# Nanobody design against a bacterial UBP-type domain

The nanobody covers a mixed surface on a bacterial UBP-type domain-containing protein, where loops bearing acidic residues lie beside strands carrying tryptophans, a methionine and an arginine.

Target sequence: MSQSLCEHLLDVDNVVTSKTHVCEECVKTNGEWVHLRVCQTCGATLCCDDSPSQHMTKHFHATGHPVIASAEPGERWLWCNKDEIMAQY

Starting nanobody: EVQLVESGGGLVQPGGSLRLSCAASGFSDFKKVNIGWVRRAPGKGEELVARLNIFLGKTSYADSVKGRFTISADISKNTAYLQMNSLRVEDTAVYYCAKMRNLSGSGAYIIIYWGQGTLVTVSS

Folding the sequences together gives this model.
Amino acid sequence: MSQSLCEHLLDVDNVVTSKTHVCEECVKTNGEWVHLRVCQTCGATLCCDDSPSQHMTKHFHATGHPVIASAEPGERWLWCNKDEIMAQY
Amino acid sequence: EVQLVESGGGLVQPGGSLRLSCAASGFSDFKKVNIGWVRRAPGKGEELVARLNIFLGKTSYADSVKGRFTISADISKNTAYLQMNSLRVEDTAVYYCAKMRNLSGSGAYIIIYWGQGTLVTVSS
Repeated sequence: MSQSLCEHLLDVDNVVTSKTHVCEECVKTNGEWVHLRVCQTCGATLCCDDSPSQHMTKHFHATGHPVIASAEPGERWLWCNKDEIMAQY
Repeated sequence: EVQLVESGGGLVQPGGSLRLSCAASGFSDFKKVNIGWVRRAPGKGEELVARLNIFLGKTSYADSVKGRFTISADISKNTAYLQMNSLRVEDTAVYYCAKMRNLSGSGAYIIIYWGQGTLVTVSS
């Protein structure tokens, strides 16, 4: 089994961090989230797939923006939704 | 600061039962944690036998233990459990409680923290 290079992860020069520290969609409906992710294309902070609403995955389907970062303290990893490959930094 | 302490391992005969406990401390919000049980046997790699999304109450199990093992949590005690029934010799392993992070809905994950492990030996 070989691991493919992911051009989307390689294009991330400086990891974008969360500016809002909330799921920007959940707050509109007083929804809850489990953990937060940050879109590396547009900077949106949205909830993870373990959350009831899974807003970051909906964002990926709507925009095609491929790479997210964890917004949780102490976590330094990226995930590419298109290539399904993770990187730590 | 974060600690996961396993207990409940021991020697048991085939067909027997054990309940493993994982006492968690240092978490800011235990109900938002994903817990897994991972086992390591001599000469074998790691196997994720059970995982629990505490917030949603969702569980999943490896085929090798499905129907025999049940993962659960008591949020008020910051404790997760693995009930192991109908134990077999091939279940012999060191069992680790793990704090997990799901990467996607497809099942990809990473392990953030490991406990120290508790030995389960199934032998006649």

All structures and outcomes are computed, and none has been checked by experiment. Numbering is sequential along each chain, with no antibody scheme. Mutations are always in the binder, and each variant is built from and compared with the reference, the best design so far.

## 1. Asn102→Ser

Asn102 in CDR3 hydrogen-bonds to target Asp50 and, through its backbone, to Arg37. Serine is predicted to improve binding and enters the reference.

Ser102 holds Asp50 through both backbone and side chain, and binder Arg51 gains a salt bridge to the same aspartate. The smaller residue may let these polar groups settle together.

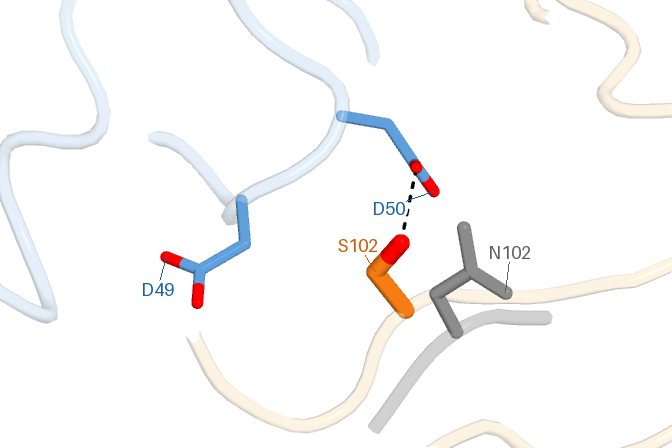
Asn102→Ser beside target Asp49 and Asp50, with the old side chain gray, the new one orange and target residues blue. In every panel, a dashed line is a polar contact in that particular model; the description keeps to bonds found in a majority of the models.

## 2. Ser102→Arg

Ser102 rests against target Asp49 and bonds to Asp50. With arginine, predicted affinity decreases. Arg102 touches both aspartates but loses the hydrogen bonds, suggesting that fit matters more here than complementary charge.

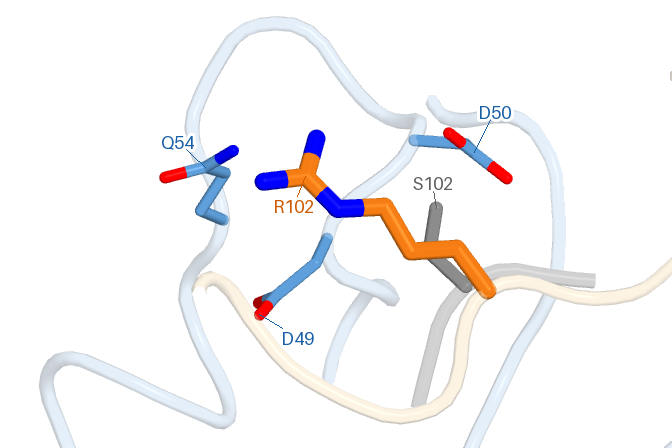
Ser102→Arg with target Asp49, Asp50 and Gln54.

## 3. Gly105→Lys

The backbone of Gly105 in CDR3 hydrogen-bonds to target Asp49. The mutation is predicted to be neutral and is not kept. Lysine only grazes the target, and both that bond and binder Arg51's salt bridge disappear. The contacts do not explain why these losses are tolerated.

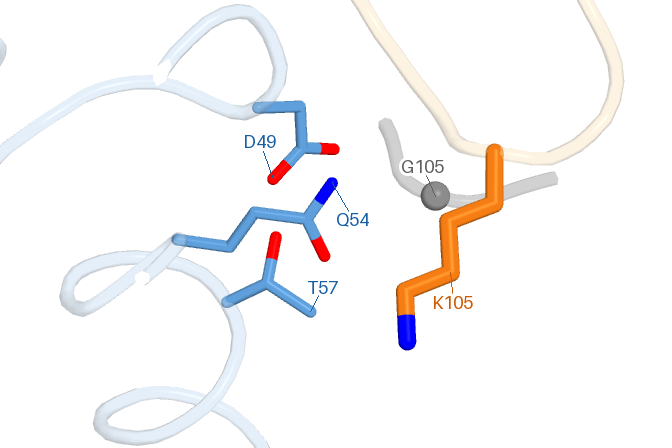
Gly105→Lys with target Asp49, Gln54 and Thr57.

## 4. Ile112→Arg

Ile112 in CDR3 lightly brushes target Glu75 and Trp77. Arginine is predicted to impair binding. It forms a salt bridge with Glu75, but binder Arg101 loses its hydrogen bond to target His35, perhaps because the two arginines compete around one glutamate.

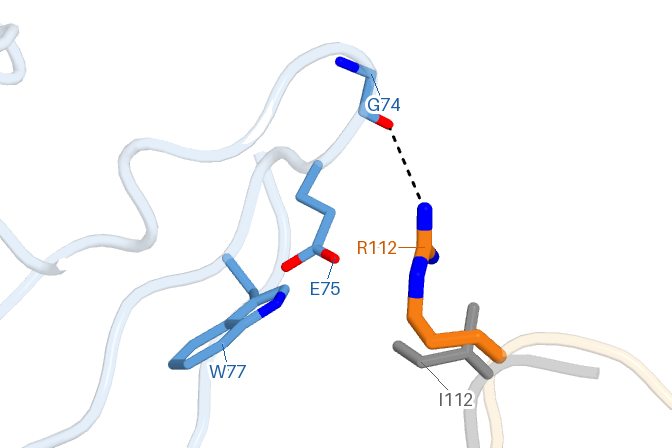
Ile112→Arg with target Gly74, Glu75 and Trp77.

## 5. Asn53→Tyr and Arg101→Asn

Asn53 in CDR2 bonds to the backbone of target Asp50. Arg101 in CDR3 bonds to target His35 and pairs with Glu75, close to the positive Arg37. Predicted affinity is essentially unchanged, so the reference stands.

Tyr53 trades its hydrogen bond for packing, Asn101 bonds to His35 and Glu75, and binder Lys99 gains a salt bridge to Glu75. Reduced repulsion may offset the lost bond.

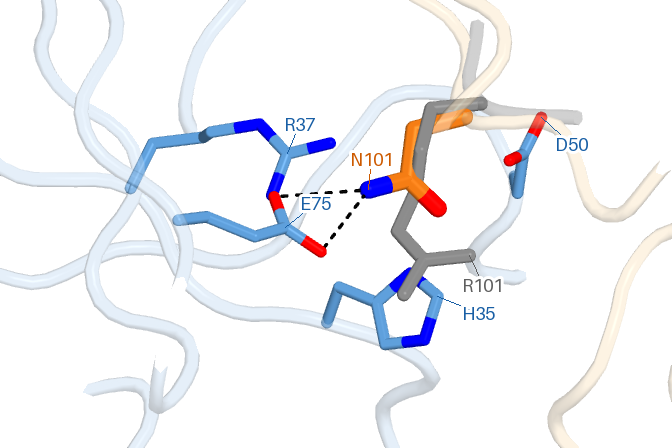
Arg101→Asn with target His35, Arg37, Asp50 and Glu75.

## 6. Arg101→His and Ser102→Asn

Arg101 links target His35 and Glu75, while Ser102 holds target Asp50. This pair is predicted to be neutral and is set aside.

His101 bonds to target Arg37 and Glu75, and binder Lys99 again pairs with Glu75. However, Asp50 loses its side-chain bond from position 102 and its salt bridge with binder Arg51, so gains and losses may cancel.

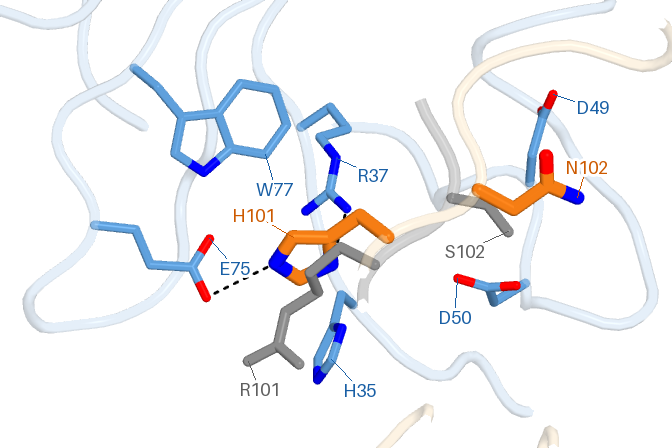
Arg101→His and Ser102→Asn with target His35, Arg37, Asp50 and Glu75.

## 7. Arg101→Trp

Arg101 sits among target His35, Arg37 and Glu75. Tryptophan is predicted to be strongly deleterious. The complex cannot be modelled reliably, but a bulky indole plausibly fits this polar site poorly.

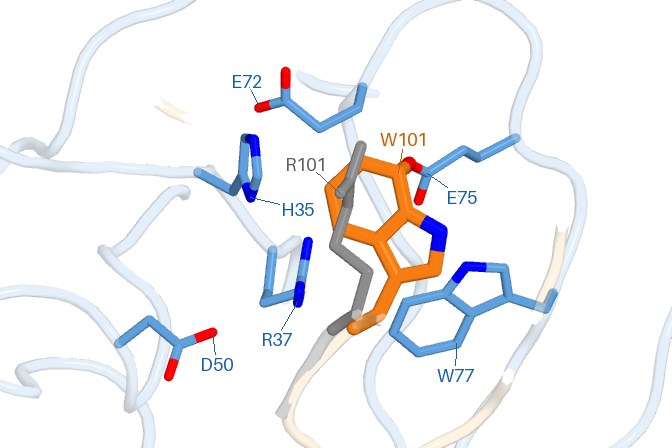
Arg101→Trp with target His35, Arg37, Glu75 and Trp77.

## 8. Asn53→Lys and Ala108→Val

Asn53 bonds to the target backbone at Asp50, and Ala108 in CDR3 lies against target Trp79. Predicted affinity falls sharply, and the nanobody's placement becomes uncertain. Either larger side chain could crowd its site, but their effects cannot be separated.

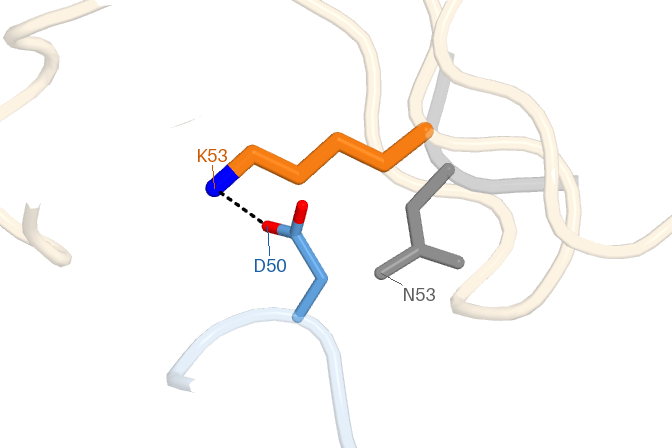
Asn53→Lys with target Asp50.

## 9. Leu103→Gln

Leu103 in CDR3 nestles against target Trp77 and Trp79, with a backbone bond to the latter. Glutamine is predicted to impair binding. No dependable pose emerges, though a polar amide is probably a poor substitute for leucine against aromatic rings.

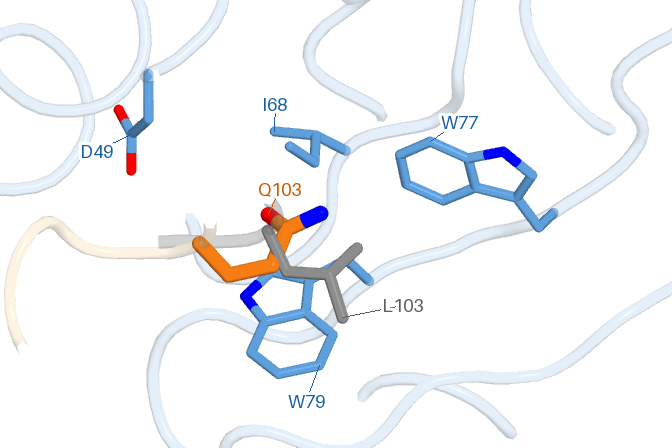
Leu103→Gln with target Ile68, Trp77 and Trp79.

## 10. Lys32→Thr and Ser102→Tyr

Lys32 in CDR1 bonds to the backbone of target Trp33 and leans on Val34, while Ser102 bonds to target Asp50. Together the mutations are predicted to be highly deleterious, and the new contacts are uncertain. Threonine may be too short, tyrosine too large, or both.

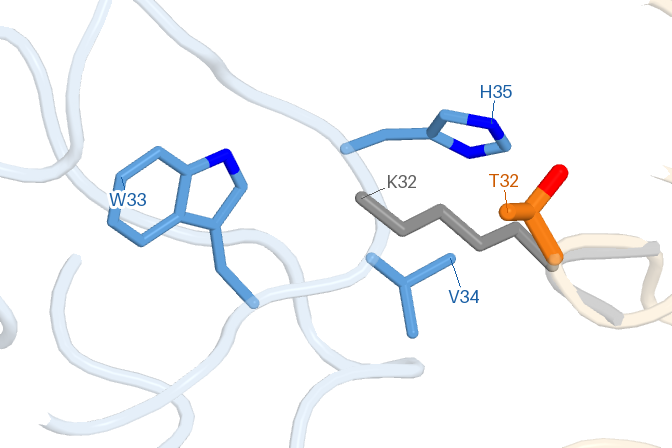
Lys32→Thr, laid onto the earlier design's pose, with target Trp33, Val34 and His35.

## 11. Leu56→Asn and Ser106→Gly

Leu56 in CDR2 covers target Pro52, and Ser106 in CDR3 just reaches target Glu84. Predicted affinity drops steeply, with no trustworthy model of the complex. Lost hydrophobic contact and a looser CDR3 are both possible causes.

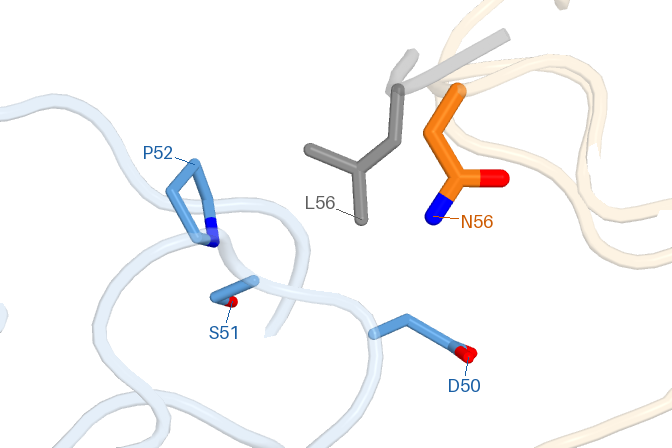
Leu56→Asn with target Asp50, Ser51 and Pro52.

## 12. Arg101→Gln

Arg101 engages target His35 and Glu75 while facing the like charge of Arg37. Glutamine is predicted to be beneficial and joins Ser102 in the reference.

Gln101 hydrogen-bonds to all three residues. Binder Lys99 pairs with Glu75, and binder Lys32 gains a backbone bond to His35. An uncharged amide can both donate and accept hydrogen bonds, and glutamine's reach probably suits this site better than asparagine's, although asparagine was tested only alongside another mutation.

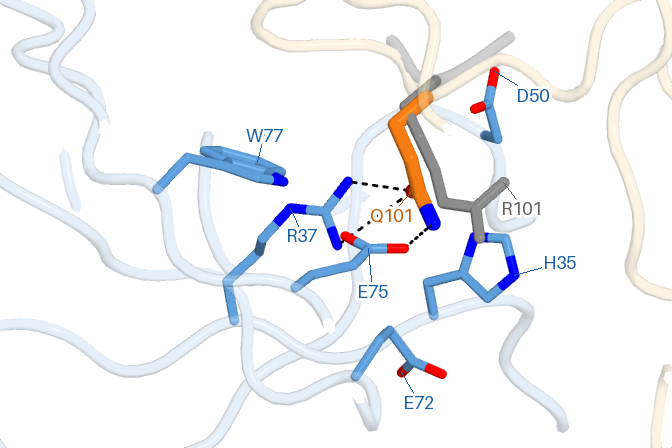
Arg101→Gln with target His35, Arg37 and Glu75.

## 13. Ile110→Leu

Ile110 in CDR3 contacts target Trp77 and Met86. Predicted affinity decreases with leucine, which keeps only the Trp77 contact. Isoleucine's branching may match this patch more closely.

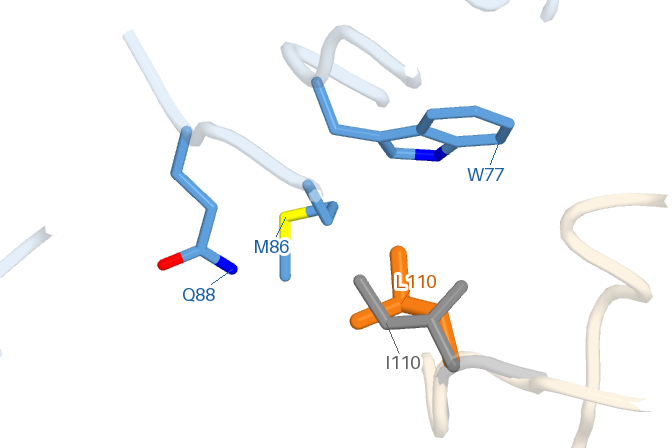
Ile110→Leu with target Trp77, Met86 and Gln88.

## 14. Ser104→Asn

Ser104 in CDR3 rests on target Trp79. The mutation is predicted to impair binding severely. Asn104 makes only glancing contacts, binder Ser102 and Leu103 lose backbone bonds to target Arg37 and Trp79, and binder Gln101 stops packing against target His35. The larger residue seems to displace the neighbouring stretch of loop.

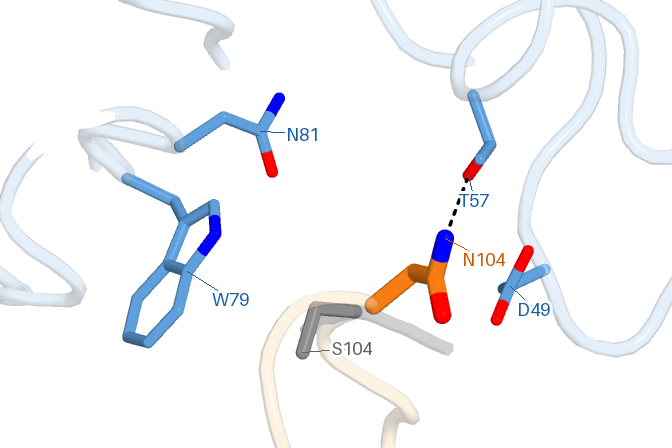
Ser104→Asn with target Asp49, Thr57, Trp79 and Asn81.

## 15. Lys31→Arg and Ser104→Gly

Lys31 in CDR1 has no lasting target contact, whereas Ser104 touches target Trp79. Predicted affinity increases, and both mutations pass into the reference.

Arg31 skims target Glu32, Gly104 makes only faint contacts, and binder Leu103 loses its backbone bond to Trp79. These contacts do not account for the gain. Glycine may ease the loop's turn, but neither mutation can be credited alone.

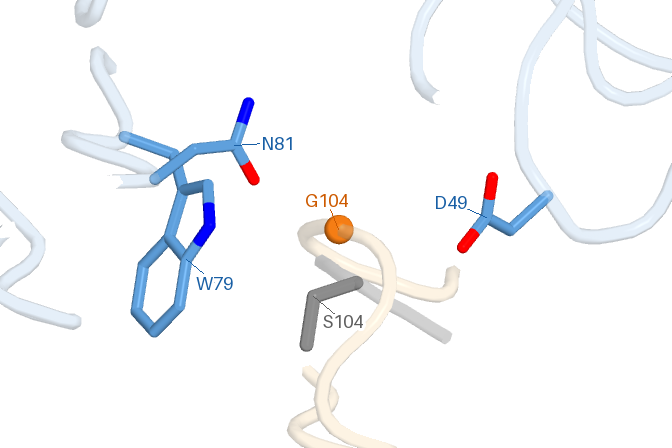
Ser104→Gly with target Asp49, Trp79 and Asn81.

## 16. Gly105→Asp and Ile110→Leu

Gly105 bonds through its backbone to target Asp49, and Ile110 spans target Trp77 and Met86. The variant is predicted to be deleterious.

Asp105 exchanges the Asp49 bond for one to target His61 and contact with Thr57, while Leu110 keeps both partners. Negative charge near Asp49 may be unfavorable, but leucine alone already lowered predicted affinity.

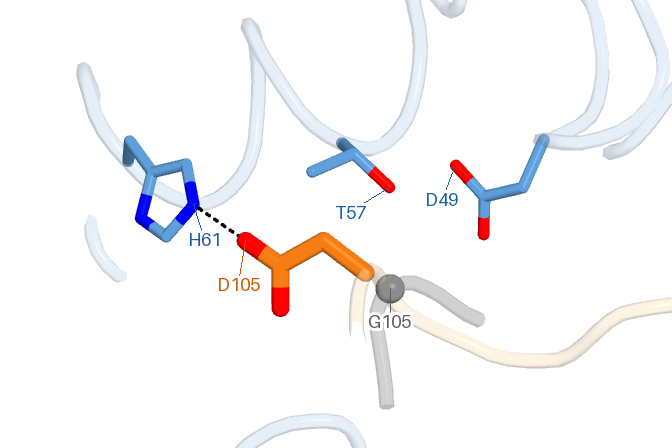
Gly105→Asp with target Asp49, Thr57 and His61.

## 17. Leu103→Phe

Leu103 now contacts target Trp77, Trp79 and Met86. Phenylalanine brings a large decrease in predicted affinity. It keeps the tryptophans but loses Met86. Despite some new contacts nearby, binder Gln101 loses its bond to target Glu75 and binder Arg51 its salt bridge, suggesting that the ring shifts the polar network.

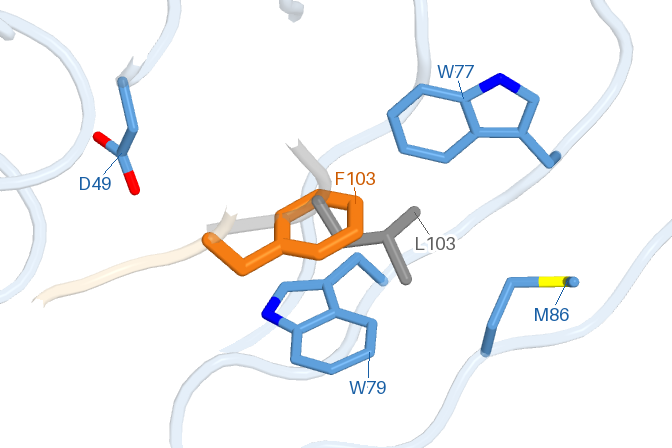
Leu103→Phe with target Trp77, Trp79 and Met86.

## 18. Lys32→Ile and Ile112→Lys

Lys32 bonds to target Trp33 and His35 and touches Val34, while Ile112 lies against target Glu75. The combination is predicted to impair binding.

Ile32 retains only the Val34 contact. Lys112 pairs with Glu75 as binder Lys99 lets go, so the variant appears to give up hydrogen bonds while merely swapping salt bridges.

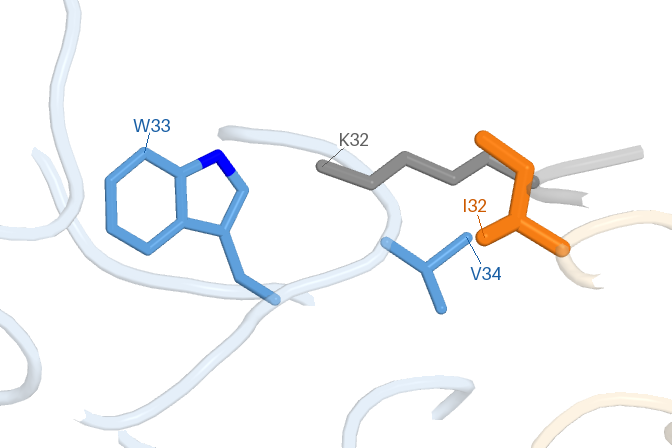
Lys32→Ile with target Trp33 and Val34.

## The resulting design and what the target favors

The best design is variant 15, carrying Lys31→Arg, Arg101→Gln, Asn102→Ser and Ser104→Gly. Its predicted binding is far better than that of the starting nanobody, with moderate confidence in the modelled interface.

Final nanobody: EVQLVESGGGLVQPGGSLRLSCAASGFSDFRKVNIGWVRRAPGKGEELVARLNIFLGKTSYADSVKGRFTISADISKNTAYLQMNSLRVEDTAVYYCAKMQSLGGSGAYIIIYWGQGTLVTVSS

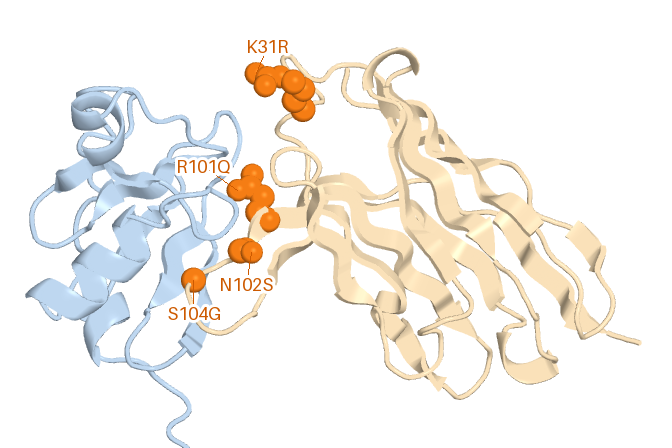
The final complex, with the target pale blue, the binder pale orange and side chains that differ from the start as orange spheres.

The predictions favor a CDR3 with compact, uncharged polar residues at its centre: Gln101 among target His35, Arg37 and Glu75, and Ser102 at target Asp50. Binder Asn34, Arg51 and Asn53 also hold Asp50, while binder Lys99 supplies the positive charge for Glu75.

The target patch of Trp77, Trp79 and Met86 is best matched by binder Leu103 and Ile110, with Ala108 alongside. Binder positions 104 and 105 do well as glycine, although the gain with Gly104 is inseparable from Arg31. Binder Lys32 bonds to the target backbone, and binder Phe55 and Leu56 cover target Pro52.

The predictions argue against tryptophan at binder position 101, large residues at 102, polar or aromatic replacements at 103, asparagine at 104 and leucine at 110. They also discourage positive charge at 112, where a new salt bridge comes with the loss of an existing bond.